Mutating a minibinder against a bacterial LytTr protein

A phenylalanine on one of the target's helices was the landmark of this site, an aromatic ring among aliphatic, polar and charged neighbours. The target was a bacterial LytTr DNA-binding domain protein, and the binder was a helical miniprotein of 73 residues. Every structure was predicted and every outcome came from a computed rating of the interface, so nothing was measured.

Target sequence: MIKCIAIDDEPHALRQLAEYIEAVPYLSLEGSFESAFDACNFLHDNAIDLIFVDINMPDINGIDFVKSLSKNVKIVFITAHSEFAYEGFQLDAADYLLKPISFTDFLKSANKVNERYFQQNSSLPEIQQNRDYLFIKSEYRVIRINFKDIKYIESKREYVKIFLDGSEPITTLMSIKKLEETLPGNMFMRVHRSFIVNLDKITVVERNRIIFDNKVYIPISENYGEKFQEYMEKGFV

Starting binder: STVAEDVARKTVQIQKRTGDPREIKRQMRQLVREYRMTIEDLEQLMDILMDVIPLKFEIAIKAIIYALMRELQ

The two are predicted to dock like this:
């Protein structure tokens, strides 16, 4: 099941889109929203795979809304305005549909998106509990990374960079949030929006930053500091 | 402190007084005008705010900043 939401400020268009989604057995409509801001609140609390969104909306247009999202959410733009297709293409949207949309056109789009992005995501072995490694895709290769070799992970808006003991860093297109959920929580902790650290590799901690190799300073942000302090109380002398 | 740092502090105060993203956007737009912020200032503002804003407002604040950048173009 692909978890999706629909966003369109026009109630009749939104209702039609919701009906189309509900008619497709591999789609699960998790919410429909007349406002991008209401969708933002929902996305904070809910993991969503696919968003159907109108470009022309008041307050926040669909382009700016999509720019604010992680790269691992797939986007289908639905709009009356063909002139915005170029901007949607630059955002690497999964598809672009021009209103009015028939169910046949919707279904073709949904099938294409499903086949391209959701049926082949698991061609690699999935991470299992109690493994001491993970597999990632990087530069058209599959790379095995042992957890014990990871020092820290840095997010750069579009990708994560995994810094390793004794090897060059590895870059992959992946959300830091998804990687945080995949990594064992007893070994790794997110300390900043942009950083996950291997707790077993920490040697020096200052008031609000972690130091690796006396050269690399990783900030501990206000939003993540409480959990790190609890770890310090339990494990560090 | 920089323009982005000053506006970030004021934006946090705004967010604490109101949970309404439309009002947050309206007041942030006023700050952009008052401080004559550039695109570069807004980029710095985004980096600062993503570190201090409650996580539940992260997507909305990013979207607002992108919308304000679009208004400056």
């Amino acid at each position: 099941m692909i978890k999706c939401i629909a966003i369109d400020d026009e109630p009749h268009a939104l209702r039609q889109l919701a009906e189309y989604i509900e008619a497709v057995p591999y789609l699960s409509l998790e919410g429909s929203f007349e406002s991008a801001f209401d969708a933002c609140n929902f996305l904070h609390d809910n993991a969503i795979d696919l968003i159907f969104v109108d470009i022309n909306m008041p307050d926040i247009n669909g382009i700016d809304f999509v720019k604010s999202l992680s790269k691992n959410v797939k986007i289908v733009f639905i709009t009356a305005h063909s002139e915005f297709a170029y901007e949607g293409f630059q955002l690497d949207a999964a598809d672009y549909l021009l209103k009015p949309i028939s169910f046949t056109d919707f279904l073709k789009s949904a099938n294409k998106v499903n086949e391209r992005y959701f049926q082949q995501n698991s061609s690699l072995p999935e991470i299992q509990q109690n493994r001491d490694y993970l597999f990632i895709k990087s530069e058209y290769r599959v790379i095995r990374i042992n957890f014990k070799d990871i020092k820290y992970i840095e997010s750069k808006r579009e990708y994560v960079k995994i810094f390793l003991d004794g090897s060059e860093p590895i870059t992959t297109l992946m959300s830091i949030k998804k990687l945080e959920e995949t990594l064992p929580g007893n070994m790794f902790m997110r300390v900043h929006r942009s950083f996950i650290v291997n707790l077993d590799k920490i040697t020096v901690v200052e008031r609000n930053r972690i130091i690796f190799d006396n050269k690399v300073y990783i900030p501990i942000s206000e939003n993540y500091g409480e959990k790190f302090q609890e770890y310090m109380e339990k494990g560090f002398v | 402190s920089t323009v982005a740092e000053d506006v970030a502090r004021k934006t946090v105060q705004i967010q604490k007084r109101t949970g309404d993203p439309r009002e947050i956007k309206r007041q942030m737009r006023q700050l952009v005008r008052e401080y004559r912020m550039t695109i570069e200032d807004l980029e710095q503002l985004m980096d600062i705010l993503m570190d201090v804003i409650p996580l539940k407002f992260e997507i909305a604040i990013k979207a607002i900043i992108y919308a304000l950048m679009r208004e400056l173009q």

The binder met the target mainly through its second and fourth helices. Each round mutated the working design, meaning the best one found up to that point.

Round 1 tried Ile59Thr + Ala67Leu, and the modelled interface deteriorated sharply. On helix 4, Ile59 had rested against the target's Cys40, Leu43 and Leu69, while Ala67 only grazed target Ile60 and Asp64. The mutant could not be placed reliably. A small polar threonine probably suited that greasy patch poorly, though the larger leucine may also have interfered.

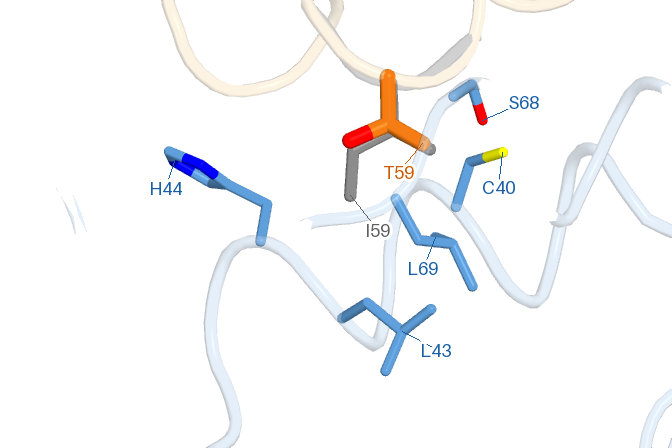
Ile59Thr beside target Cys40, Leu43, His44, Ser68 and Leu69, with the old side chain gray, the new one orange and the target residues blue. The close-ups each come from a single predicted structure, whose polar contacts are dashed; the description keeps to bonds found in a majority of the models.

In round 2, Ala63Arg brought a large predicted loss. The alanine, in the middle of helix 4, had pressed its methyl group against target Ile60, and no convincing complex formed with arginine there. I would infer that the spot had no room for a long, charged side chain.

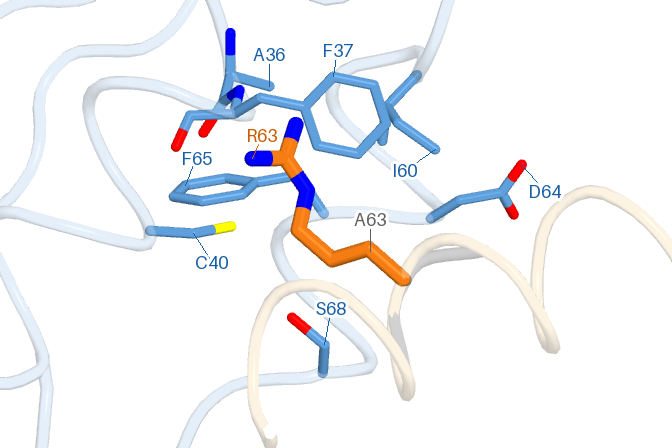
Ala63Arg laid onto the earlier pose, among target residues including Phe37, Ile60, Asp64 and Phe65.

Pro21Glu + Met46Trp, in round 3, was far inferior by the score. Pro21 on helix 2 had leaned on the target's landmark ring, Phe37, whereas Met46 on helix 3 had no consistent partner. The binding mode became uncertain. A carboxylate is a poor match for an aromatic face, but its effect could not be separated from that of the bulky tryptophan.

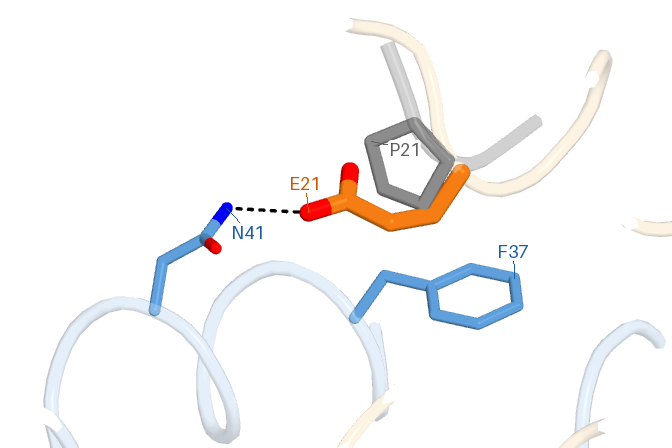
Pro21Glu next to target Phe37 and Asn41.

Round 4 introduced Lys25Met + Glu43Asp, and computed binding went up. Lys25 on helix 2 had hydrogen-bonded to the backbone of target Asp59; methionine instead lay against the target's Phe37, Asp59 and Ile60. Neither acid at position 43, on helix 3, held a steady contact at this stage. Binder Arg22 stopped packing against target Asp59, as did binder Ala60 against target Phe37. Covering nonpolar surface with a flexible thioether seems the likelier source of the gain, although neither mutation was tested alone. Both entered the working design.

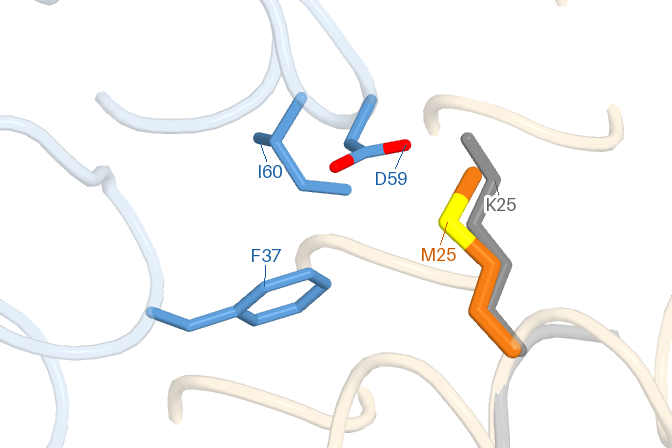
Lys25Met with target Phe37, Asp59 and Ile60.

With Ile59Val in round 5, computed binding went down steeply. Valine still touched target Cys40 and met Ser68, but it no longer reached Leu43 or Leu69 as isoleucine had. Both side chains are hydrophobic and beta-branched, so the reach of a single extra carbon appeared to matter greatly.

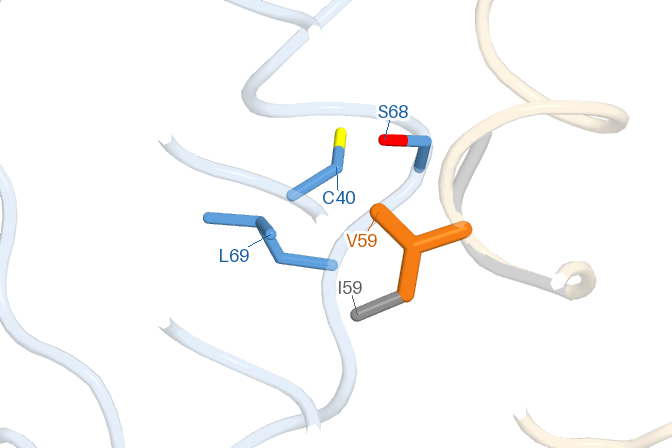
Ile59Val near target Cys40, Ser68 and Leu69, with the old binder laid onto the new pose.

Round 6 paired Tyr66Val + Arg70Glu, at a large predicted loss. Further along helix 4, Tyr66 had spread over the target's Asp64, Lys67 and Ser68. Arg70 had formed salt bridges with target Asp64 and Glu87, despite the like charge of Lys67 nearby. The mutant found no dependable position. Losing the broad ring and pointing an acid at other acids could each have contributed.

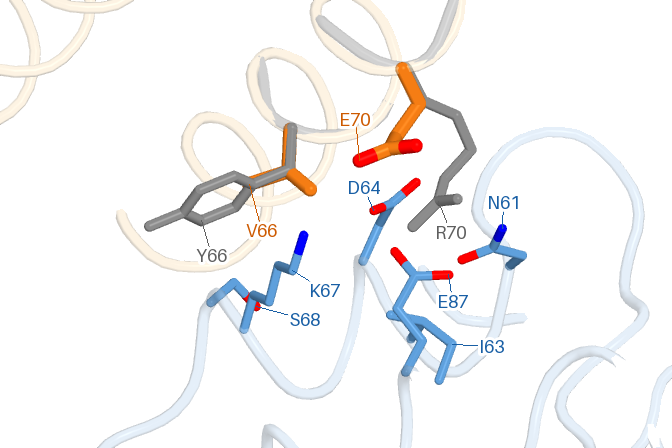
Tyr66Val + Arg70Glu laid onto the earlier pose, by target residues including Asp64, Lys67, Ser68 and Glu87.

Leu55Gln + Ile64Arg followed in round 7, and the modelled interface deteriorated badly. Leu55, at the start of helix 4, had only brushed target His44, while Ile64 had sat against target Phe37. There was no trustworthy complex to inspect, but I suspect the charge replacing that hydrophobic contact more than the peripheral glutamine.

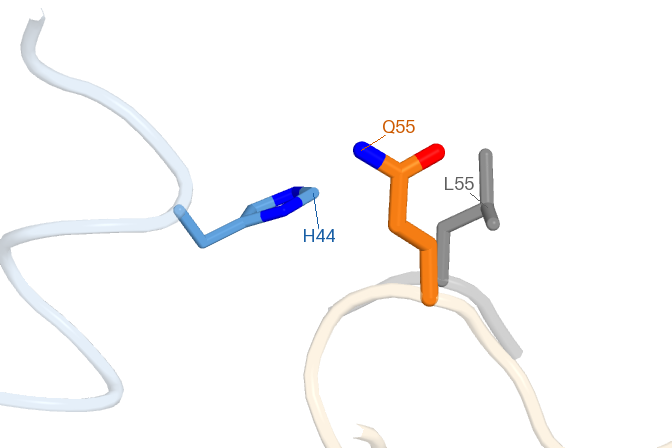
Leu55Gln laid onto the earlier pose, beside target His44.

Round 8 tested Pro21Tyr, and the modelled interface improved. Tyrosine kept the contact that proline had made with target Phe37 and added a hydrogen bond to target Asn41. Binder Arg22 also settled back against target Asp59. A ring tipped with a hydroxyl seemed well suited to an aromatic residue with an amide one helical turn away. The mutation was carried forward.

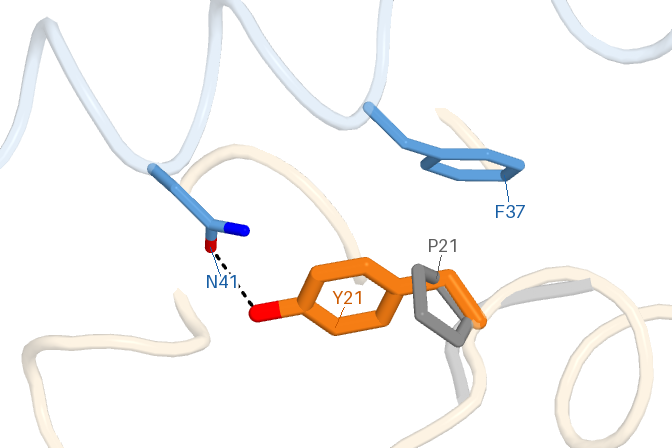
Pro21Tyr with target Phe37 and Asn41, the old binder laid onto the new pose.

In round 9, Ala4Pro + Leu55Pro was superior by the score. Position 4, on helix 1, had no regular contact before or after. Leu55 had by then been lying against target Asn223 and Tyr224, whereas proline merely skimmed target His44, so the contacts did not explain the gain. Proline often fits the first turn of a helix and may have steadied the backbone. The working design took on both prolines.

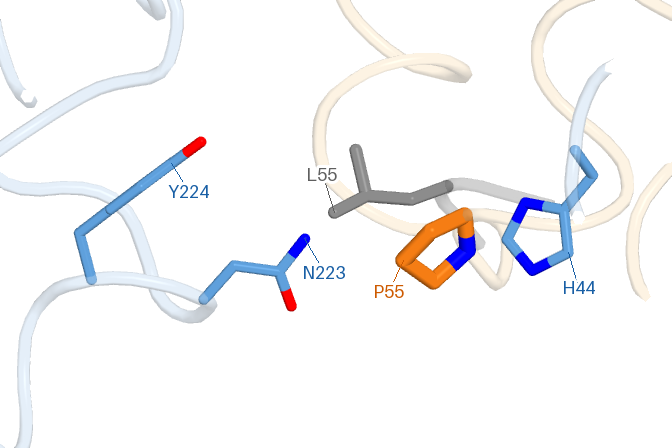
Leu55Pro with target His44, Asn223 and Tyr224.

Met50Gln + Tyr66Glu, in round 10, sent computed binding far down. On helix 3, Met50 had lightly touched target Arg193, and glutamine made no lasting contact. Glutamate at 66 stayed against target Asp64 and Lys67 but lost Ser68, while binder Ala67 came to rest on Asp64. Trading a ring for a negative charge beside an aspartate was plausibly the greater cost, though the pairing left that unproven.

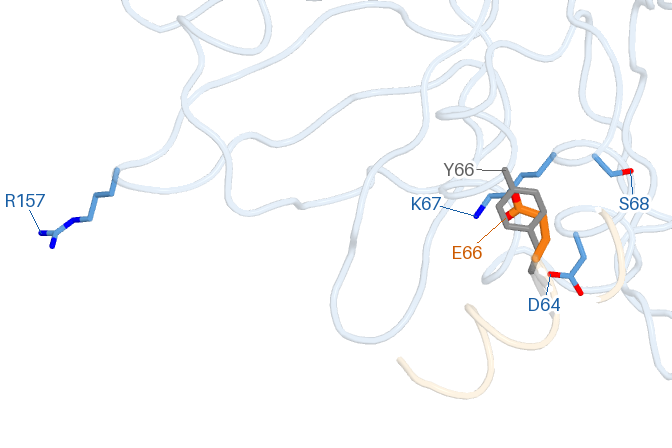
Tyr66Glu with target Asp64, Lys67, Ser68 and Arg157.

Round 11 combined Asp51Thr + Ile59Lys and was greatly inferior by the score. Threonine gave up the faint contacts that Asp51, on helix 3, had made with target His192 and Arg193. Lysine retained the isoleucine's target partners, Cys40, Leu43 and Leu69, along with a backbone hydrogen bond to Ser68, and binder Arg70 gained contact with target Ile63. The contacts alone thus offered little explanation, but burying a charge in a hydrophobic patch would be expected to cost a good deal.

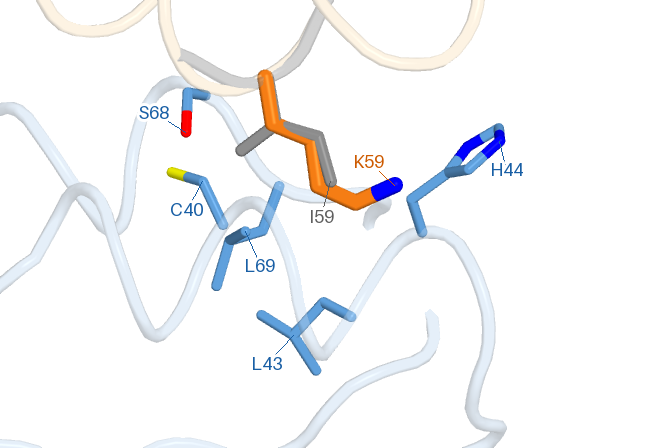
Ile59Lys among target Cys40, Leu43, His44, Ser68 and Leu69.

For Ile64Leu + Arg70Asn in round 12, the predicted loss was large. Ile64 had packed against target Phe37, Arg70 had bridged target Asp64 and Glu87, and the mutant had no well-defined placement. Leucine changes shape while staying hydrophobic, whereas asparagine gives up both length and charge; either could have mattered.

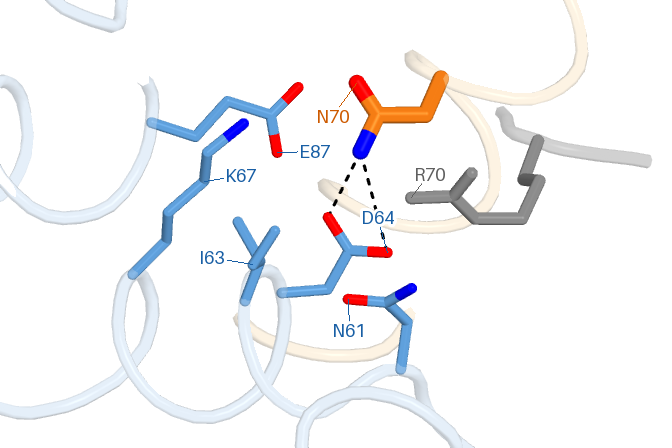
Arg70Asn with target Asn61, Ile63, Asp64, Lys67 and Glu87.

Round 13 made Arg70Val alone, and the modelled interface deteriorated severely. Replacing the arginine was enough to leave the complex unresolved. Its long, positively charged reach to target Asp64 and Glu87 was probably an anchor, which would also fit the results with glutamate and asparagine there.

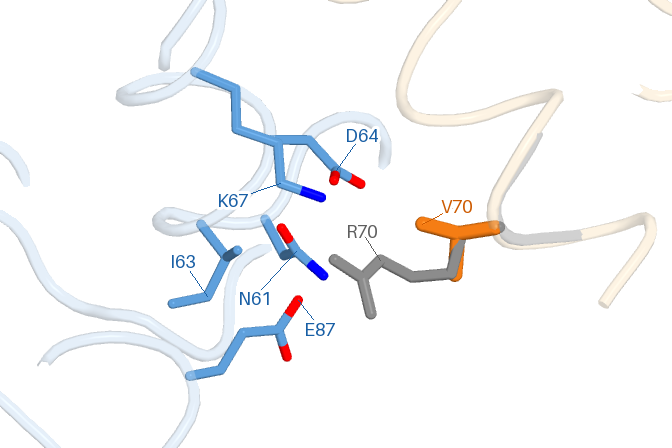
Arg70Val laid onto the earlier pose, near target residues including Asp64, Lys67 and Glu87.

Tyr21Val, in round 14, lowered computed binding. Valine still met target Phe37 but could not hydrogen-bond to Asn41. Nearby, binder Arg22 switched its salt bridge from target Asp59 to Asp38, and Phe37 gained contact with binder Met25 while losing binder Ile64. Like proline, valine offered packing alone, which suggested that tyrosine's reach and hydroxyl were its advantage.

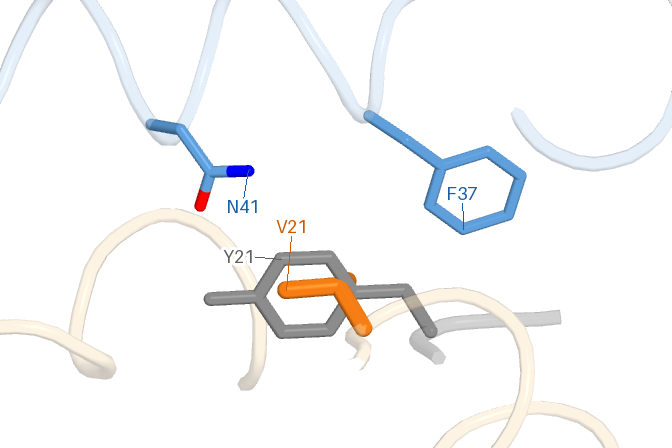
Tyr21Val beside target Phe37 and Asn41.

Round 15 tried Ala63Gly, which proved far inferior by the score. Alanine's snug contact with target Ile60 gave way to glancing ones with Ile60, Asp64 and Ser68. The binder shifted, and its Met25 also lost Ile60. Glycine presumably left a gap and may have loosened the helix. Taken with the arginine result, this pointed to a space that a methyl group filled well.

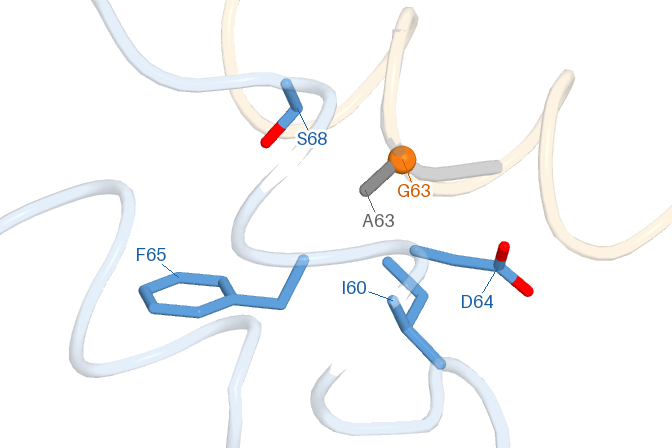
Ala63Gly with target Ile60, Asp64, Phe65 and Ser68.

With Met46His + Ala60Tyr in round 16, computed binding dropped a long way. Met46 had been only at the fringe of target Arg157, while Ala60 on helix 4 had sat directly against target Cys40. No credible arrangement emerged. Crowding by the tyrosine is the simplest reading, although the histidine could not be excluded.

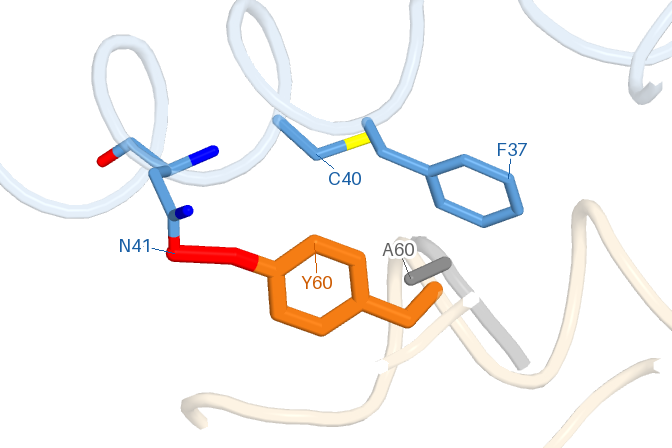
Ala60Tyr near target Phe37, Cys40 and Asn41.

Lys62Arg, in round 17, left the modelled interface essentially level. At this helix 4 position, arginine kept the lysine's contact with target Ser68 and added a hydrogen bond to its backbone. Such a bond may do little more than replace one to water. The working design kept its lysine.

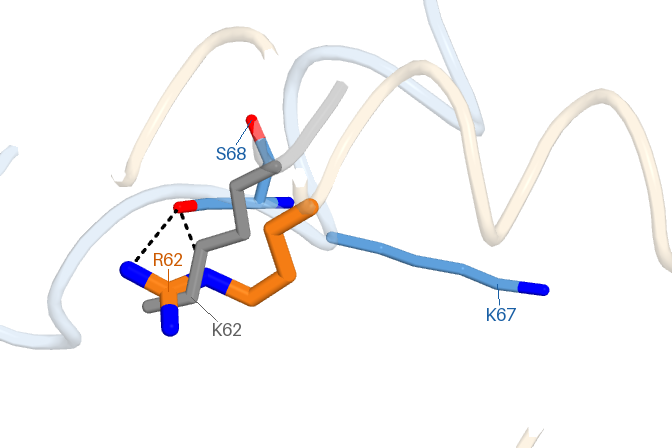
Lys62Arg beside target Lys67 and Ser68.

The best design overall was the one from round 9, carrying Ala4Pro + Pro21Tyr + Lys25Met + Glu43Asp + Leu55Pro. It was far superior to the start by the score, and its interface was predicted with confidence. In that complex, binder Asp43 formed a salt bridge with target Arg157 that had not been evident when the mutation was introduced.

Final binder: STVPEDVARKTVQIQKRTGDYREIMRQMRQLVREYRMTIEDLDQLMDILMDVIPPKFEIAIKAIIYALMRELQ

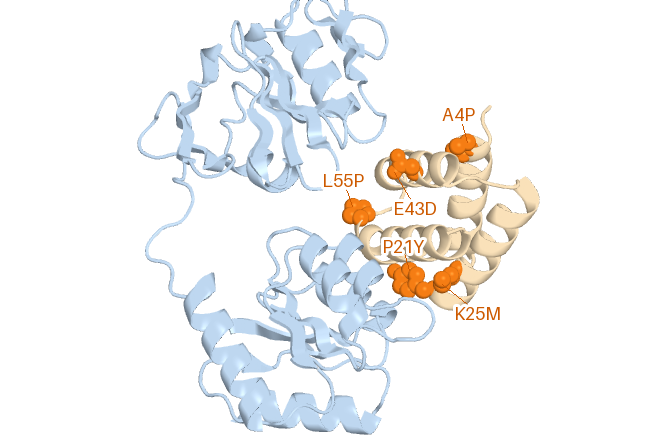
The whole final complex, with the target pale blue, the binder pale orange and the side chains that differ from the start as orange spheres.

The predictions favored a closely fitted helix 4 on the binder. They preferred isoleucine at 59 for the target's Cys40, Leu43 and Leu69, alanine at 63 against target Ile60, and arginine at 70 for target Asp64 and Glu87. On the weaker evidence of paired mutations, they also favored keeping the binder's small Ala60, hydrophobic Ile64 and aromatic Tyr66, while lysine and arginine served about equally at 62. On helix 2, they favored tyrosine at 21 for target Phe37 and Asn41, and probably methionine at 25 over target Asp59 and Ile60, with binder Arg22 supplying a salt bridge to Asp59. The changes to avoid, by these predictions, were shortening residue 59, replacing the alanine at 63 with glycine or a bulky residue, removing the arginine at 70 and, most likely, putting charge into the hydrophobic contacts.